Interviewer: The target is a DUF3024 domain-containing protein from Paenibacillus: MDDFTKKRIQKIMDHYTENAVPEHVKSQMKISYKIRGNHVTLIEERQAFQSDKWVQLPVAQFRMDEKVWKVYWQDSKGKWYYIDDIDPNEDFETQLKIVDEGHNGMFWG

The starting design is an 85-residue minibinder: MNKYTREKFKQIIKEVLKQEQPESVKTYEEIYNFFAYYVFFGPGANRGLGGVARTKLINEFFEENKDKIKNFESFKEALREYLKQ

In silico complex, binder last:
């Protein structure tokens, strides 16, 4: 993606991840993201039980394709699948909101 | 908030109502922090909602009930009333 779009996505995702978890729980859970090419991966991180290690749990992946954002989810084997009932959309924040609200329990779990 | 999100929040509330009051949870702020922590980490914390959605539900609940919640018992009563909606 171009530098302007990347900077806008970084701004949106920095805000989202900073505000996704109440301050008093941030020591045990955080939300993070990675940008690689045209892919934005949303990640939930939790402290493993009785461990100092953090477990990364990919939640969703947003893929830009010809000016629209498509939403993917990951199966138990790590393969990403396009979600047919989430329409492609030019507005990244719309897609992020759909994922945050869970899309009937598809995400965050 | 959509119906799915509200039903998931109600499921979390049902699990919170099974809990005994911790001795350290007495003030409004302590009750808020207890509920918020439970929504994110407690038994019955239901995956299926993101952190912003969970935080919004918590804050809306406390804003709607701020004049009613004085102690842990009135907090539980506000939770029971929420389940009737």

Where do they meet?

Designer: The binder's helix 2 lies against target Pro22, His24, Val25, Gln28 and Met29. The following loop and helix 3 reach target Tyr16, Ala20 and Asp100, while helix 1 touches target Asn104 and Gly105. All structures and outcomes here are computed, not measured.

Interviewer: How does Tyr4Thr + Phe40Tyr change affinity?

Designer: It probably lowers it. Tyr4 in helix 1 normally hydrogen-bonds to target Gly105, and Phe40 in helix 2 rests on target Pro22 and Met29. No reliable pose emerges, so either the lost ring or the added hydroxyl could be responsible.

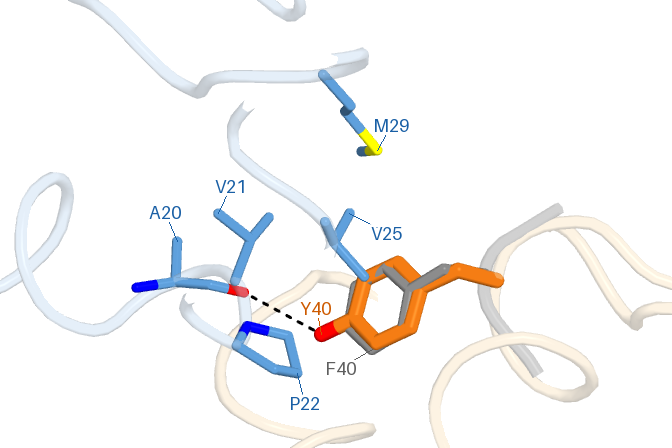
Phe40Tyr beside target Pro22 and Met29, with the old side chain gray, the new orange and target residues blue. Throughout, dashed lines are the polar contacts of just the one model drawn; the discussion ignores those that don't recur across predictions.

Interviewer: Will Gly51Pro let the binder engage more strongly?

Designer: Yes, by prediction, and it becomes the current lead. Glycine only grazes the target, whereas proline packs against target Ala20, Ile31 and Trp108. Its ring plausibly fills a hydrophobic space and steadies the start of helix 3.

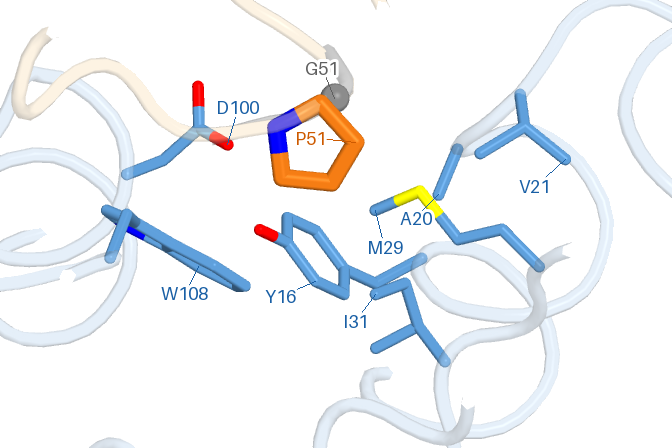
Gly51Pro near target Ala20, Ile31 and Trp108.

Interviewer: True or false: Phe40Leu + Pro51Arg would cost binding.

Designer: True, a large loss is predicted. Both original rings sit on nonpolar target residues. Leucine may cover too little, or arginine may force a charge among them, but without a trustworthy pose I can't separate the two.

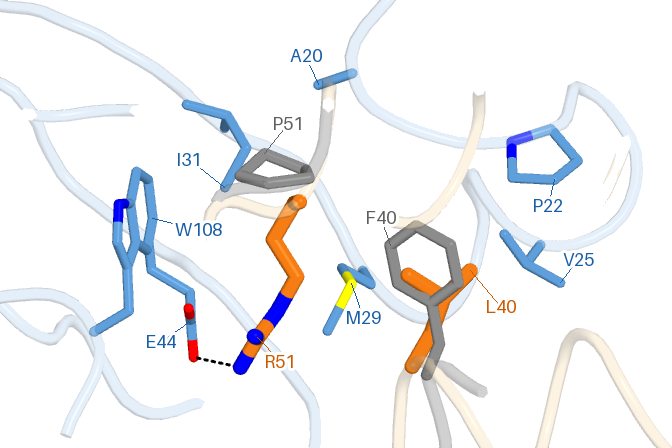
Phe40Leu + Pro51Arg near target Met29, Ile31 and Trp108.

Interviewer: What does Asn33Ser + Tyr37Glu do to affinity?

Designer: It probably leaves it unchanged, so the current lead stays. In helix 2, serine keeps the backbone hydrogen bond to target His24 but loses the side-chain one. Glutamate still bonds to target Gln28, without tyrosine's packing. That ring seems dispensable.

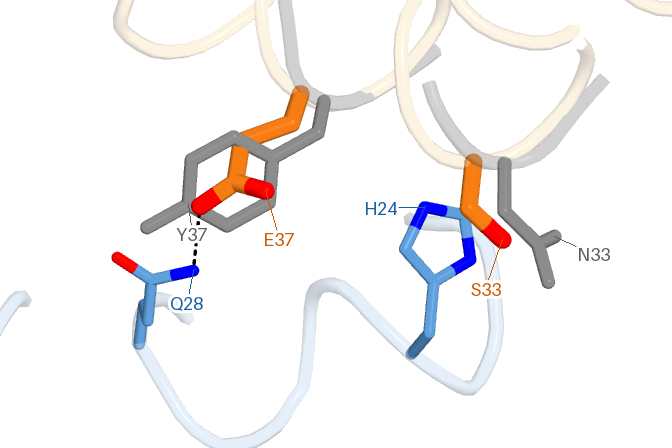
Asn33Ser + Tyr37Glu beside target His24 and Gln28.

Interviewer: Will Thr5Ile + Tyr37Met strengthen the interaction?

Designer: Yes, in the model, and both carry forward. Ile5 in helix 1 packs on target Glu101, which threonine hardly reaches. Met37 trades the bond to target Gln28 for packing on target His24 and Val25. Added nonpolar contact may explain the gain, though neither substitution can claim it alone.

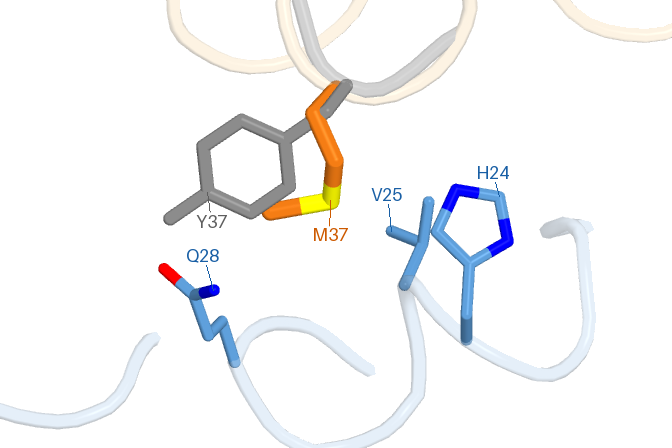
Tyr37Met among target His24, Val25 and Gln28.

Interviewer: True or false: Pro51Val + Val52Leu would weaken binding.

Designer: False; predicted binding is retained, and the current lead stands. Val51 adds contact with target Val21 and a backbone bond to target Asp100, while Leu52 stays on target Tyr16 and Ala20. Binder Asn33 loses its hydrogen bonds. Modest hydrophobic swaps appear tolerable here.

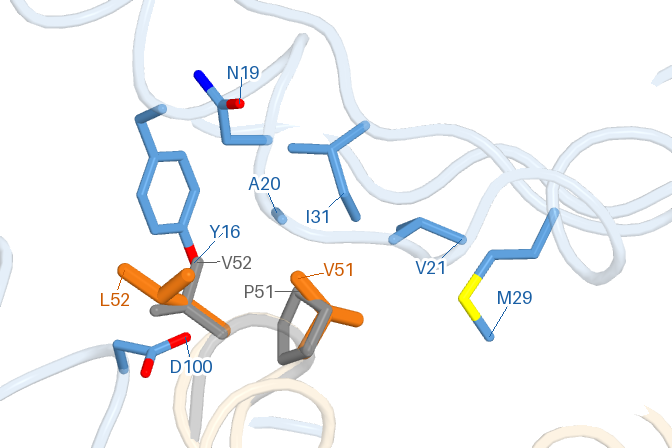
Pro51Val + Val52Leu near target Tyr16, Ala20 and Val21.

Interviewer: How does Arg54Lys affect affinity?

Designer: It probably raises it, and this becomes the current lead. Neither side chain makes a lasting target contact from helix 3, and binder Asn33 loses its hydrogen bonds to target His24. The contacts don't explain the gain.

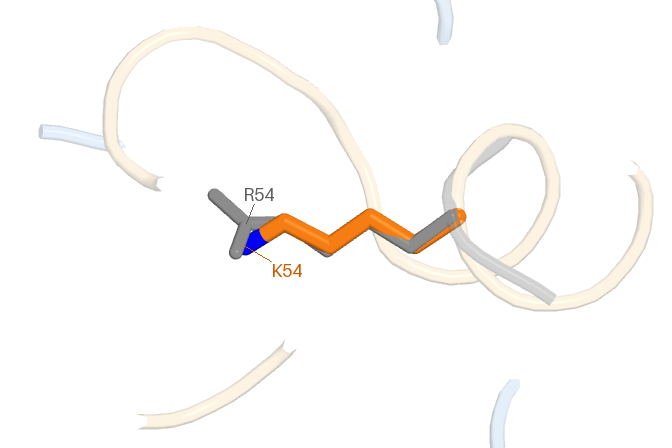
Arg54Lys, with no target residue close enough to draw.

Interviewer: Will Phe40Tyr + Gly48Val give a tighter hold?

Designer: No, a far weaker one is predicted, with no dependable pose. Gly48 in the loop normally bonds backbone to backbone with target Trp108, and valine may restrict that bend. Tyr40 again brings a hydroxyl to a nonpolar patch, but neither round isolates it.

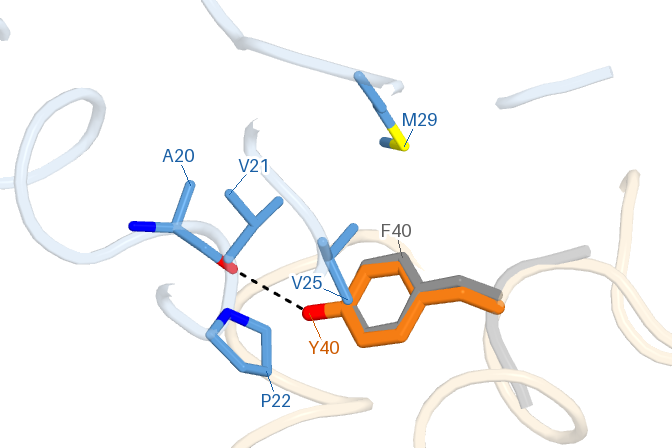
Phe40Tyr near target Val21, Pro22, Val25 and Met29.

Interviewer: True or false: Gly50Ser + Thr55Gln would cost binding.

Designer: True, a great deal by prediction. Ser50 replaces the loop's backbone-to-backbone bond to target Asp100 with side-chain bonds. Gln55 in helix 3 bonds to target Asn19 as well as Ala20. However, binder Met37, Phe41 and Leu49 each lose some packing, suggesting the new bonds come with a poorer overall fit.

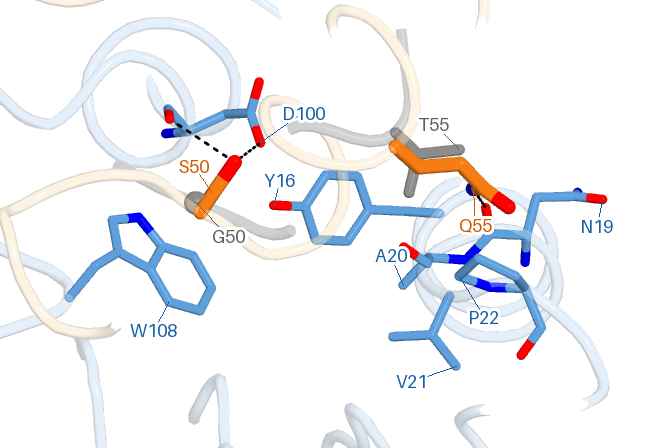
Gly50Ser + Thr55Gln near target Asn19, Ala20 and Asp100.

Interviewer: How does Asn33Thr + Ala36Tyr change affinity?

Designer: It probably lowers it. Thr33 stays on target His24, and Tyr36 reaches target Pro22 and His24 where alanine scarcely touches anything. But binder Phe40 leaves target Val21, and binder Thr55 loses its bond to target Ala20. The added bulk may nudge helix 2 out of place.

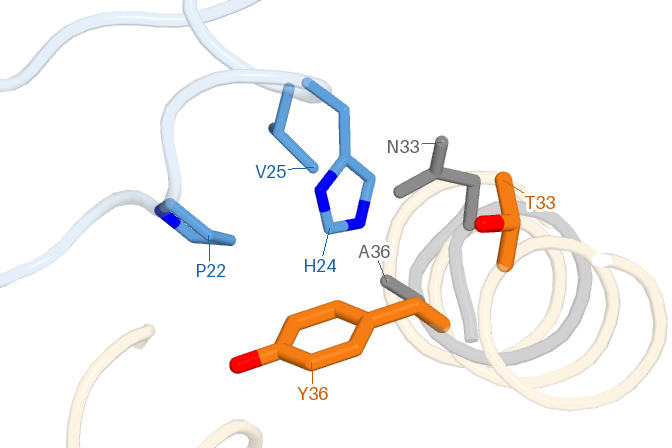
Asn33Thr + Ala36Tyr beside target Pro22, His24 and Val25.

Interviewer: Will Gly50Tyr make the binder engage more strongly?

Designer: No, much less strongly in the model. Tyrosine reaches target Glu101 and Trp108, but the backbone bond to target Asp100 goes, along with helix 1 contacts. Serine also loses that bond, so I infer that this position needs glycine's small size or flexibility.

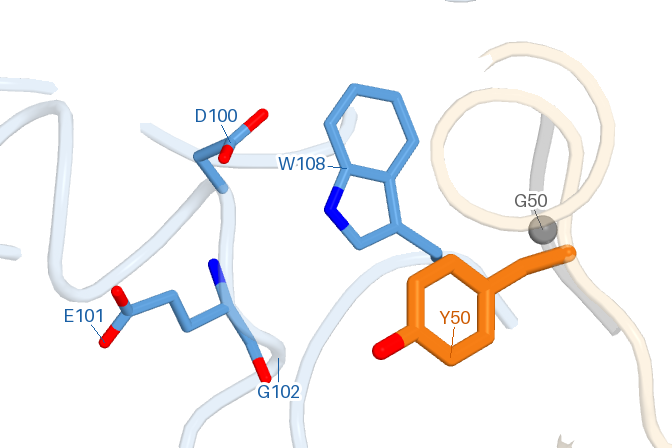
Gly50Tyr near target Asp100, Glu101 and Trp108, with the old binder laid onto the new pose.

Interviewer: True or false: Pro51Met + Val52Trp would sacrifice some binding.

Designer: True, and the predicted loss is large. Met51 extends to target Val21 and Met29, Trp52 keeps valine's partners, and binder Leu49 leaves target Glu101. Those contacts hardly explain it. Since the smaller valine and leucine pair is tolerated, crowding is a possibility.

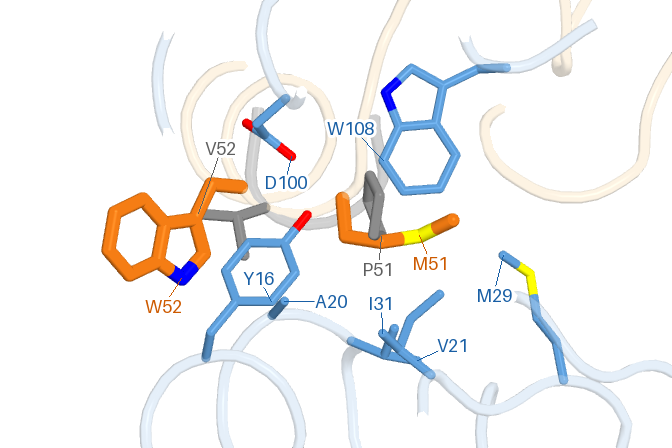
Pro51Met + Val52Trp near target Tyr16, Ala20, Met29 and Ile31.

Interviewer: What does Asn2Asp do to affinity?

Designer: It probably leaves it unchanged, and isn't kept. Asparagine only brushes target Glu101, and aspartate puts a like charge nearby. The flexible chain end may accommodate that repulsion.

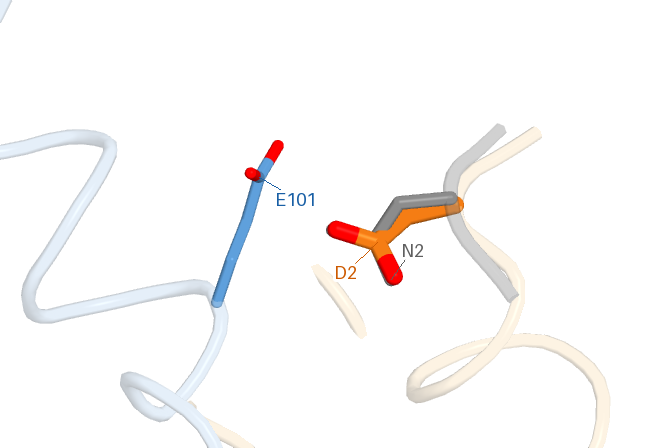
Asn2Asp beside target Glu101.

Interviewer: Will Leu49Lys tighten the interaction?

Designer: No, it is expected to weaken it greatly. Leucine in the loop packs on target Glu101, while lysine makes little contact and no salt bridge. Binder Tyr4 and Gly48 also lose hydrogen bonds. A charged side chain may unsettle this loop despite the acidic target residues nearby.

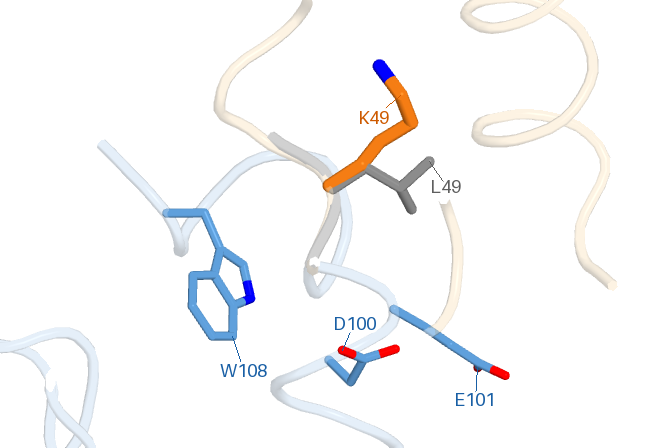
Leu49Lys near target Asp100, Glu101 and Trp108.

Interviewer: True or false: Asn33Asp + Val52Ile would cost binding.

Designer: True, predicted binding falls. Asp33 adds hydrogen bonds to target His24, and Ile52 adds packing on target Asp100. Binder Lys54 comes near the like-charged target Arg46, which could offset those gains, but the cause is unclear.

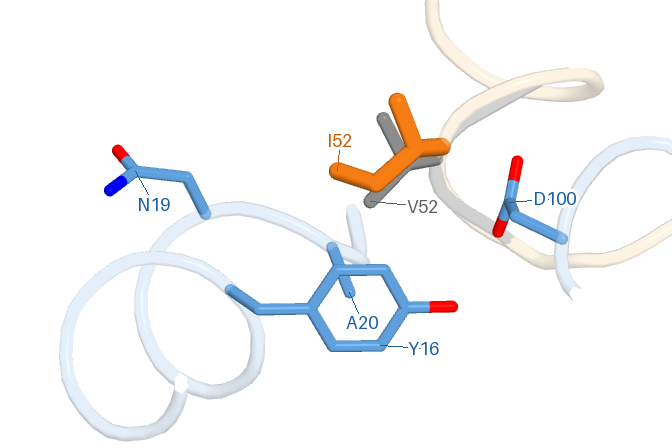
Val52Ile near target Tyr16, Ala20 and Asp100.

Interviewer: How does Leu49Ile change affinity?

Designer: It probably leaves it about the same, so the current lead stays. As with lysine, the packing on target Glu101 and binder Gly48's bond to target Trp108 disappear. Those losses alone therefore can't explain lysine's result, and hydrophobic character may matter more.

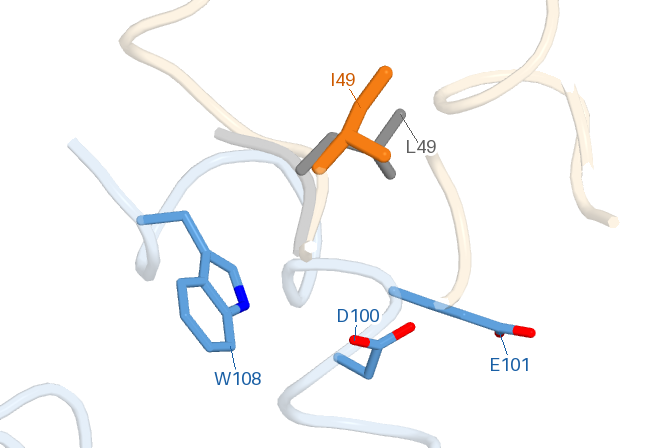
Leu49Ile near target Asp100, Glu101 and Trp108.

Interviewer: Which design comes out best?

Designer: The one carrying Thr5Ile + Tyr37Met + Gly51Pro + Arg54Lys, predicted to bind far better than the start, with a confidently modelled interface: MNKYIREKFKQIIKEVLKQEQPESVKTYEEIYNFFAMYVFFGPGANRGLGPVAKTKLINEFFEENKDKIKNFESFKEALREYLKQ

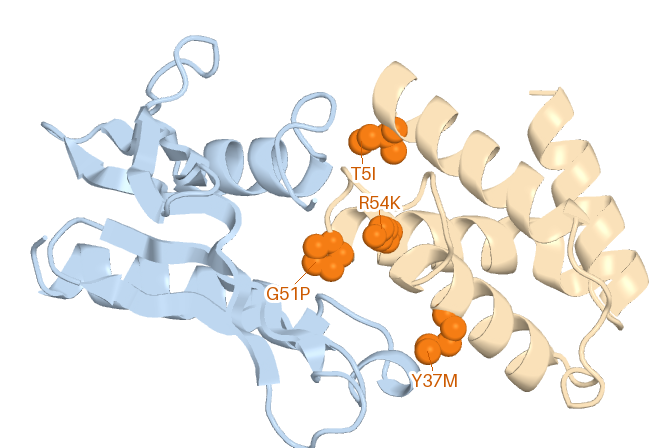
The final complex, with the target pale blue, the binder pale orange and the changed side chains as orange spheres.

Interviewer: What does this target want from a binder?

Designer: The predictions favor well-fitted hydrophobic side chains alongside backbone hydrogen bonds. On helix 2, binder Phe40 and Phe41 cover the patch around target Val25 and Met29, with Met37 beside them. On helix 3, Pro51 fits against target Ala20, Ile31 and Trp108, Val52 rests on target Tyr16, and Thr55 bonds to target Ala20. Binder Gly50, Val52 and Ala53 hold target Asp100 through their backbones, while Tyr4 and Ile5 secure the edge.

The models also favor glycine at binder position 50, leucine or isoleucine at 49, and lysine over arginine at 54, though that last preference is unexplained. Avoid tyrosine at 50 and lysine at 49. With less certainty, since these substitutions come in pairs, avoid replacing Phe40 or Gly48, or putting large side chains at 36, 51 and 52. Extra contacts alone don't guarantee better predicted binding.